# Tuning a minibinder against an ArsR-type domain

The target is a bacterial HTH arsR-type domain-containing protein.

Target sequence: MPDNVVRRDTVADTSDDLFRALADPTRRRIMDLLAERGSLTVSELAAQFPDLVASGISKHLMALRATGLVTAARQGRHQLYTIDADAMSRALVPWLARYETYWAGALTRLREAAVEPDGGDAGTL

Starting binder: QYMSEEKLDNLFDRAEEVLEILKKKSKDDEEIKEIDRYLKILKKGKKNRNYYAIYRAAFYLSFYI

Here is the predicted structure of the unmutated complex.
């Protein structure tokens, strides 16, 4: 590949930053809403968190934006937040590739356990 | 480091399949609602090539392993 002259940029390129940002349940919920609906304003997000003031939502969005995993674009007097799919891919695909064999095995075991009709019959109590 | 789109599509399909099975087995309405949210996120993520959806499904499913 071409010589990329950029020094390590740890904000966008590390799985650890992704996992640390997503350890907070509010930030996970924000990301899930963005993944479900595409782009949302701060007001639209705040409506989904009636126990938080708008400044609390803005602080979480600033933290997510600092990871490089979401972007904000101005549209009139609103900011629209969106998951940066390319940045998300760069952070996650290496992790997914590392655990592909584990995932294949785990899904097979879960499927087999779910298909067994009376799993509790053998081990009840 | 890089996965083919075919392998990524397979992960979407496998995650969706397991979530559907867990949904059918569940007797907890809140669990069913949560599973339905992840199914919706997975379907949209596969269409839009947004791999956050697989990570979230994987993270959720890790609690069943």
């Amino acid at each position: 590949m071409p010589d990329n002259v950029v020094r390590r940029d740890t904000v966008a390129d590390t799985s650890d930053d992704l996992f640390r940002a997503l350890a907070d349940p509010t930030r996970r919920r924000i990301m899930d809403l963005l993944a479900e609906r595409g782009s949302l304003t701060v007001s639209e997000l705040a409506a989904q968190f009636p126990d938080l003031v708008a400044s609390g939502i803005s602080k979480h969005l600033m933290a997510l934006r600092a990871t490089g995993l979401v972007t904000a674009a101005r549209q009139g007097r609103h900011q629209l937040y969106t998951i940066d799919a390319d940045a998300m891919s760069r952070a996650l695909v290496p992790w997914l590739a590392r655990y592909e064999t584990y995932w294949a095995g785990a899904l097979t075991r879960l499927r087999e356990a779910a298909v067994e009709p009376d799993g509790g019959d053998a081990g009840t109590l | 480091q890089y996965m083919s789109e075919e392998k990524l599509d397979n992960l979407f399909d496998r995650a969706e399949e397991v979530l559907e099975i867990l949904k059918k087995k569940s007797k907890d309405d809140e669990e069913i609602k949560e599973i339905d949210r992840y199914l919706k996120i997975l379907k949209k993520g596969k269409k839009n090539r947004n791999y956050y959806a697989i990570y979230r499904a994987a993270f959720y499913l890790s609690f069943y392993i």

All structures and binding effects here are inferred by computation rather than observed.

## 1. N50K

Q: Binder Asn50, in a loop, grazes target Ile83 and Met88. Would N50K strengthen the predicted grip?

A: No, it weakens the predicted grip, and no reliable binding arrangement emerges. A long, charged lysine may suit these nonpolar neighbors poorly. The starting binder remains the template, the best design so far, on which each variant is built.

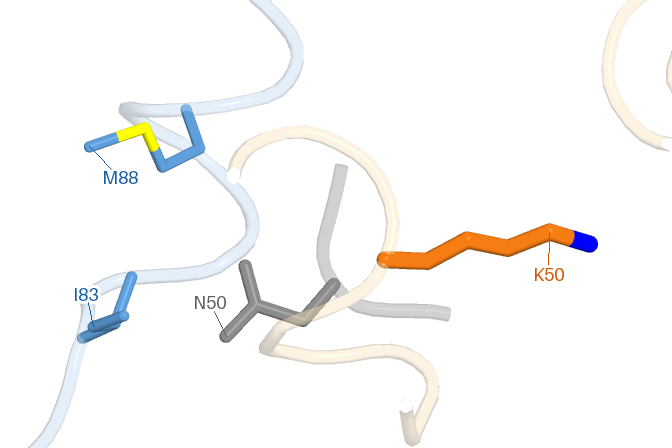
N50K beside target Ile83 and Met88, with the old side chain gray, the new one orange and target residues blue. Each close-up shows one of several predicted models, with close polar atoms joined by dashes; only those that persist from model to model count as bonds in the text.

## 2. R49F

Q: Binder Arg49, in the same loop, brushes target Ala85. Would R49F likely compromise the hold?

A: Unlikely; the predicted hold stays about the same, and the template is unchanged. Phe49 only skims target Ala85 and Ser89, probably burying too little of its ring to matter.

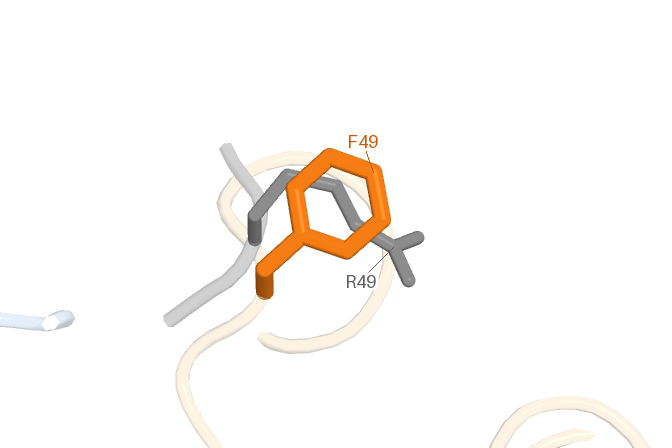
R49F, with no target residue near enough to draw.

## 3. E17P+R37Y

Q: Binder Glu17 in helix 1 and Arg37 in helix 2 form salt bridges with target Arg111 and Asp32, respectively. Is E17P+R37Y predicted to bind better or worse than the template?

A: Worse; predicted binding drops, and the binder's placement becomes uncertain. Both bridging charges are gone, and proline tends to disrupt helices, but neither substitution can be blamed individually.

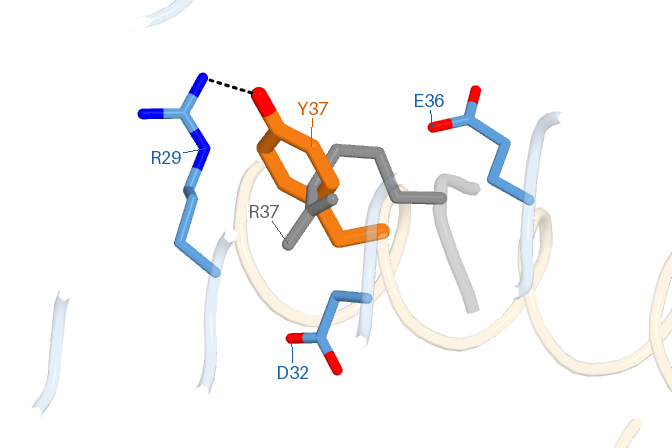
R37Y with target Arg29, Asp32 and Glu36.

## 4. Y52F+I65Y

Q: In helix 3, binder Tyr52 nestles against target Leu22, Met31, Ala35, Ile83 and Met88 and hydrogen-bonds to Asp32. The binder's terminal Ile65 touches target Leu110. Does the modelled binder bind better with Y52F+I65Y?

A: No, it is predicted to bind worse, with no dependable docking. Phenylalanine lacks the hydroxyl for the Asp32 bond, while tyrosine may be too bulky beside Leu110. Either could be responsible.

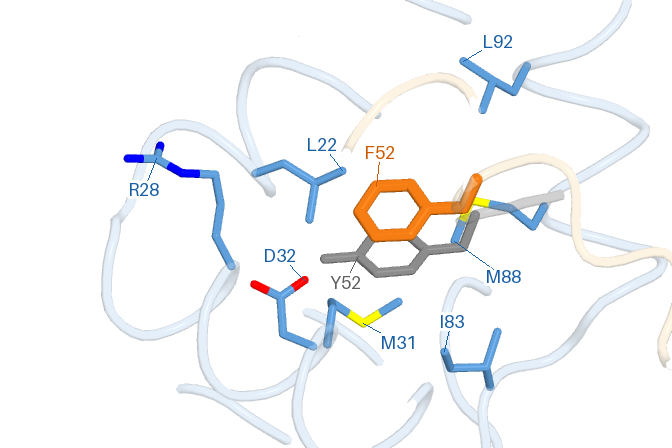
Y52F with target Leu22, Met31, Asp32, Ile83 and Met88.

## 5. R37E+Y51E

Q: Binder Arg37 pairs with target Asp32, and binder Tyr51 in helix 3 rests on target Ser89 and Val93. Does R37E+Y51E make the modelled binder less effective?

A: Yes, it is predicted to be less effective, and its position is unresolved. Glu37 could repel Asp32, and Glu51 replaces an aromatic surface with a charge. This variant cannot separate the two effects.

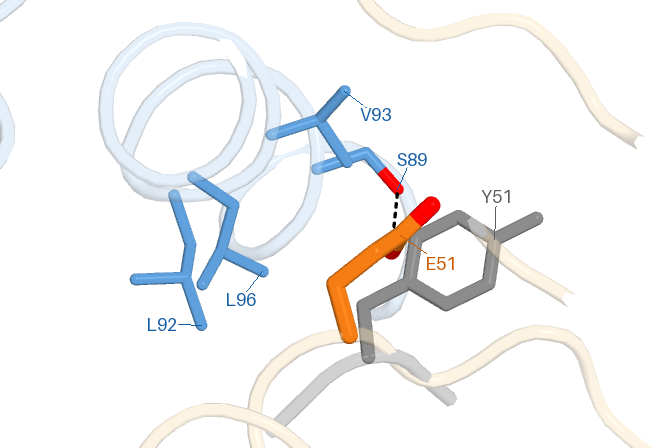
Y51E with target Ser89, Leu92, Val93 and Leu96.

## 6. Y55E

Q: Binder Tyr55 in helix 3 lies against target Phe19, Leu22, Leu92 and Trp95. Would Y55E strengthen the predicted grip?

A: No, the computed grip weakens, and no convincing complex forms. These neighbors are hydrophobic, so burying a carboxylate among them is probably costly.

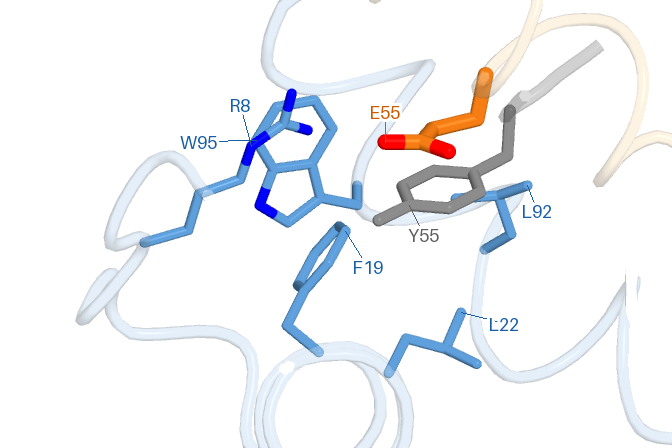
Y55E with target Phe19, Leu22, Leu92 and Trp95.

## 7. Y51E

Q: Binder Tyr51 covers target Ser89 and Val93. Would Y51E alone likely compromise the hold?

A: Yes, the predicted hold suffers, and the binder again lacks a reliable placement. This substitution is harmful even with Arg37 intact, probably because glutamate cannot cover the largely nonpolar surface as a ring does.

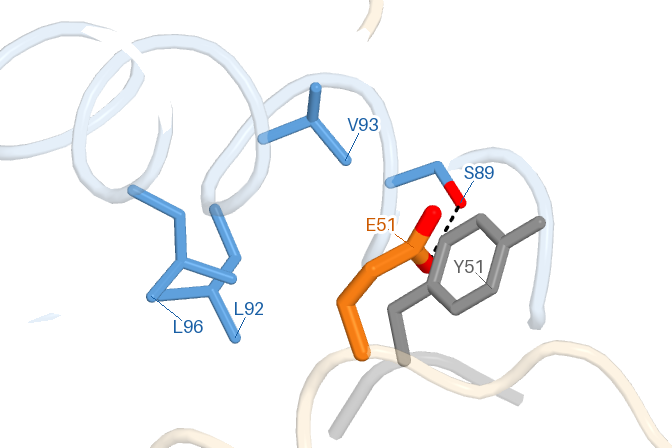
Y51E on its own, with target Ser89, Leu92, Val93 and Leu96.

## 8. I21L

Q: Binder Ile21 in helix 1 contacts target Arg111 and Ala114. Is the I21L variant expected to bind better or worse?

A: Better; predicted binding improves, and this becomes the template. Leu21 keeps those contacts and reaches target Val115, while binder Arg14 gains hydrogen bonds to target Thr108 and the Ala104 backbone. Leucine's different branching may let helix 1 settle more snugly.

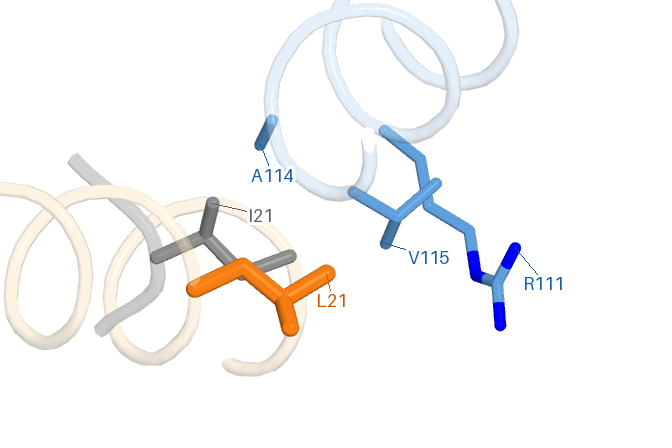
I21L with target Arg111, Ala114 and Val115.

## 9. Y55W

Q: Binder Tyr55 occupies the patch formed by target Phe19, Leu22, Leu92 and Trp95. Does Y55W improve modelled binding?

A: No, predicted binding is about the same, so Tyr55 stays. Trp55 meets the same residues, suggesting that the patch accepts a larger ring without rewarding it.

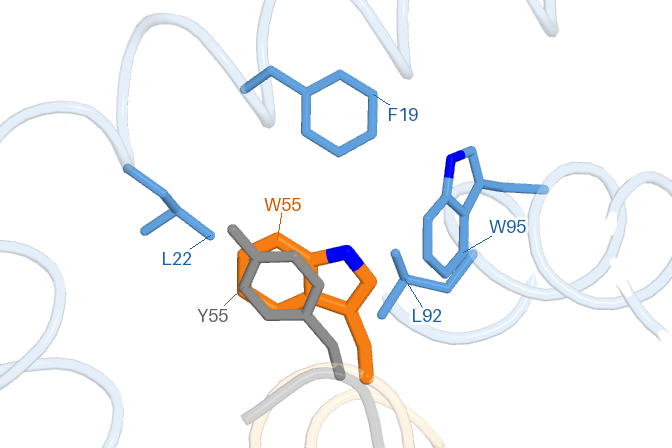
Y55W with target Phe19, Leu22, Leu92 and Trp95.

## 10. Y2H+R37F

Q: Binder Tyr2, in the opening loop, grazes target Ala97, and binder Arg37 bridges to target Asp32. Does Y2H+R37F make the modelled binder less effective?

A: No, it is predicted to be far more effective, and both substitutions enter the template. His2 makes no lasting target contact, while Phe37 lies against target Asp32 and Glu36. Broad contact from the ring may outweigh an exposed salt bridge, though neither substitution is tested alone.

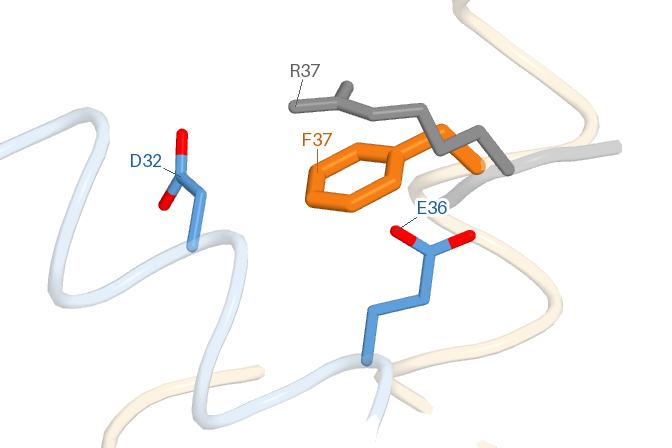
R37F with target Asp32 and Glu36.

## 11. V18I

Q: Binder Val18 in helix 1 sits against target Leu107, Leu110 and Arg111. Would V18I strengthen the predicted grip?

A: No, the predicted grip weakens sharply. Ile18 keeps the same neighbors, although binder Tyr52 loses contact with target Ile83. The extra methyl group may shift a tight fit, but the contacts do not explain so large a drop.

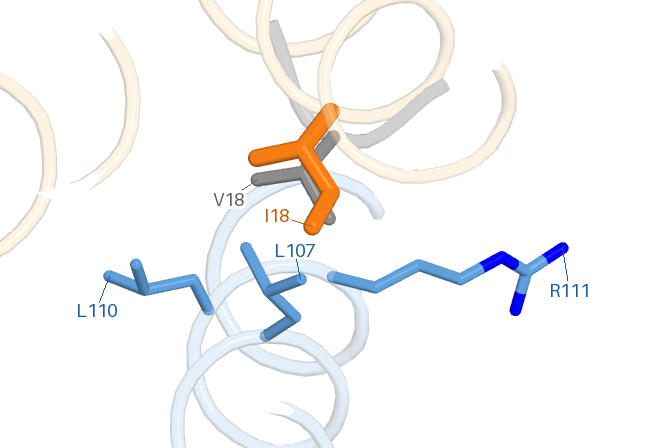
V18I with target Leu107, Leu110 and Arg111.

## 12. R56A

Q: Binder Arg56 in helix 3 forms a salt bridge with target Asp32 and lies close to target Arg28. Would R56A likely compromise the hold?

A: Unlikely; the predicted hold tightens, and Ala56 joins the template. It only brushes Asp32, but binder Tyr38 now hydrogen-bonds to that residue, and binder Phe37 gains contact with target Arg29 and Leu33. Removing the arginine probably relieves repulsion from Arg28 and makes room for helix 2.

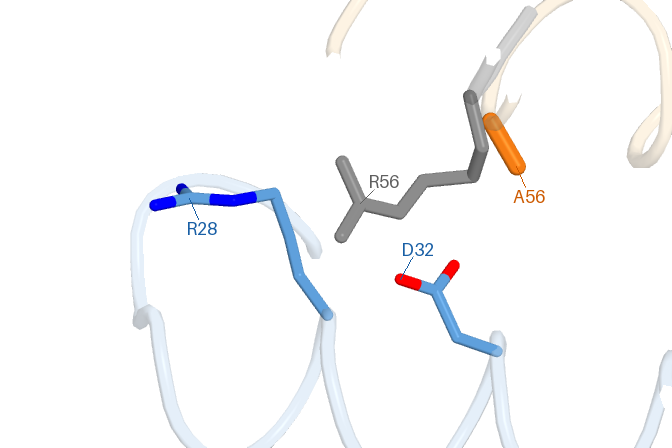
R56A with target Arg28 and Asp32.

## 13. Y55K

Q: Binder Tyr55 still touches target Phe19, Leu22, Leu92 and Trp95. Is Y55K predicted to bind better or worse than the template?

A: Worse; computed binding drops. Lys55 retains Leu92 and Trp95 but loses Phe19 and Leu22. Its slender chain probably replaces only part of the ring, and this patch appears to dislike either charge.

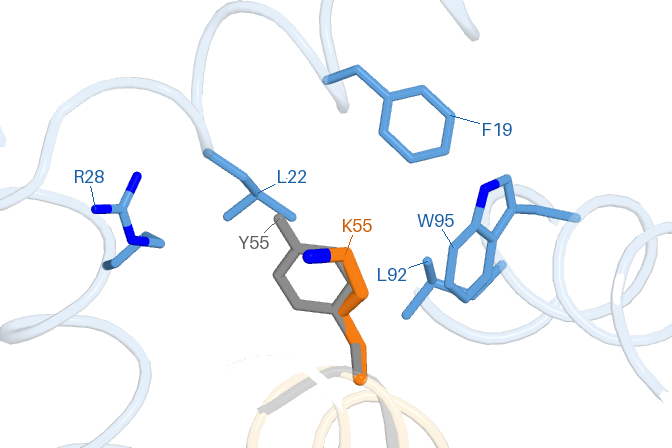
Y55K with target Phe19, Leu22, Leu92 and Trp95.

## 14. Y51H+A58R

Q: In helix 3, binder Tyr51 contacts target Ser89, Val93 and Leu96, and binder Ala58 meets target Trp103. Does the modelled binder bind better with Y51H+A58R?

A: No, it is predicted to bind far worse, with no trustworthy arrangement. Histidine offers a smaller, more polar ring, and arginine may crowd Trp103. How they share the loss is unknown.

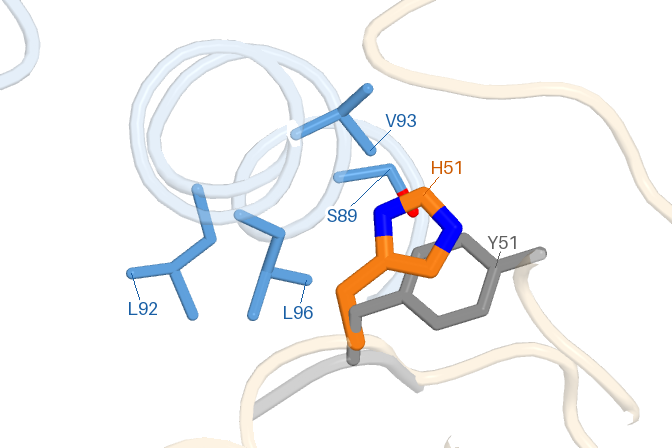
Y51H laid onto the template's pose, with target Ser89, Leu92, Val93 and Leu96.

## 15. K7R

Q: Binder Lys7 in helix 1 lightly touches target Glu100. Does K7R make the modelled binder less effective?

A: No, it is predicted to be about equally effective, and Lys7 stays. Arg7 forms a salt bridge with Glu100, but binder Met3 loses target Leu96, and binder Lys25 loses its hydrogen bond to the target's Ala113 backbone. The gain and losses may cancel.

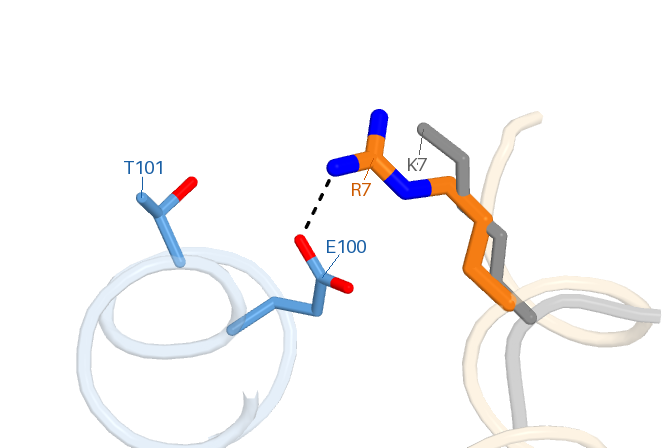
K7R with target Glu100 and Thr101.

## 16. K44R+Y55F

Q: Binder Lys44 in helix 2 hydrogen-bonds to the backbone of target Glu36 and Arg37, and binder Tyr55 fills its hydrophobic patch. Would K44R+Y55F strengthen the predicted grip?

A: No, predicted binding stays roughly where it is, and neither substitution is kept. Arg44 retains the Glu36 bond and rests against target Arg37 and Gly38. Phe55 keeps target Phe19, Leu22 and Leu92 but loses Trp95, and binder Met3 loses target Leu96. Both substitutions largely preserve side-chain character, which may explain the tolerance.

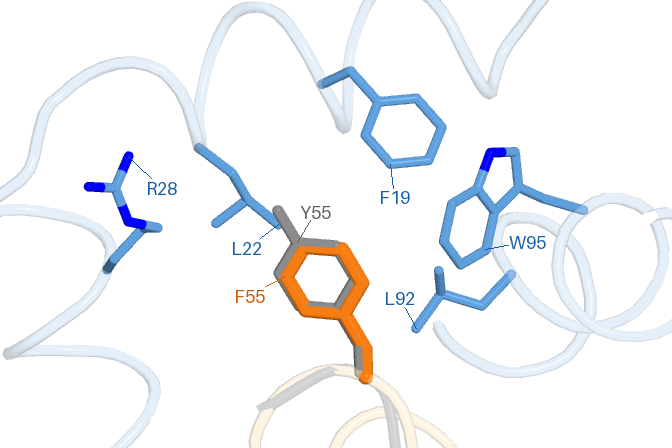
Y55F with target Phe19, Leu22, Leu92 and Trp95.

## 17. F59M

Q: Binder Phe59 in helix 3 leans on target Arg28. Would F59M likely compromise the hold?

A: Unlikely; the predicted hold is about the same, and Phe59 stays. Met59 has no persistent target contact, suggesting that the ring's contact with Arg28 contributes little.

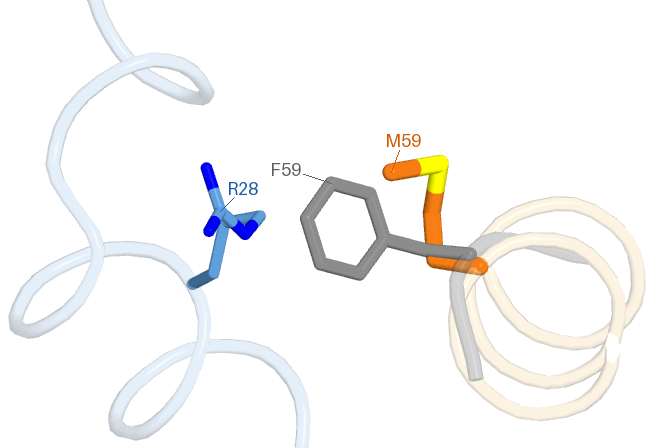
F59M with target Arg28.

## What this target wants

The best design carries Y2H+I21L+R37F+R56A and is predicted to bind far better than the starting binder.

Final binder: QHMSEEKLDNLFDRAEEVLELLKKKSKDDEEIKEIDFYLKILKKGKKNRNYYAIYAAAFYLSFYI

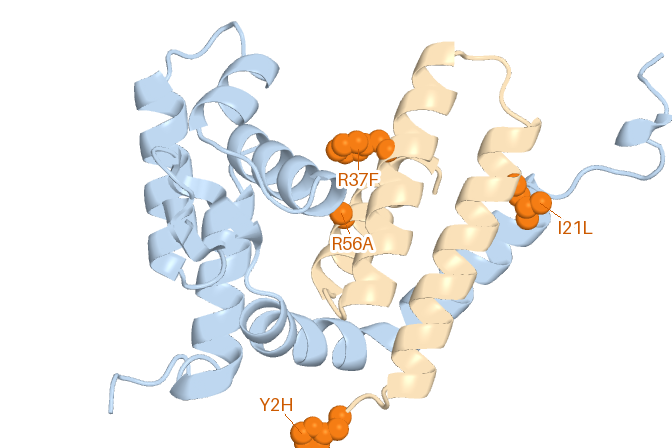
The final complex, with the target pale blue, the binder pale orange and the substituted side chains as orange spheres.

Along binder helix 3, the predictions favor aromatic side chains against the target's hydrophobic surface. Tyr51 covers target Val93 and Leu96, and Tyr52 combines nonpolar contacts with a hydrogen bond to target Asp32. Position 55 accepts tyrosine or tryptophan, and phenylalanine alongside K44R. Ala58 may need to stay small beside target Trp103, though it is never changed alone.

On binder helix 1, the predictions favor Val18 against target Leu107 and Leu110, and Leu21 reaching target Val115, supported by polar contacts from Arg14 and Glu17. Near target Asp32, they favor a small, uncharged Ala56, with Phe37 (introduced together with His2) and Tyr38 contacting the target from helix 2.

The predictions argue against lysine at binder position 50, glutamate at 51, either charge at 55, isoleucine at 18 and a positive charge at 56 beside target Arg28. The substitutions tried at 7, 49 and 59 make little predicted difference.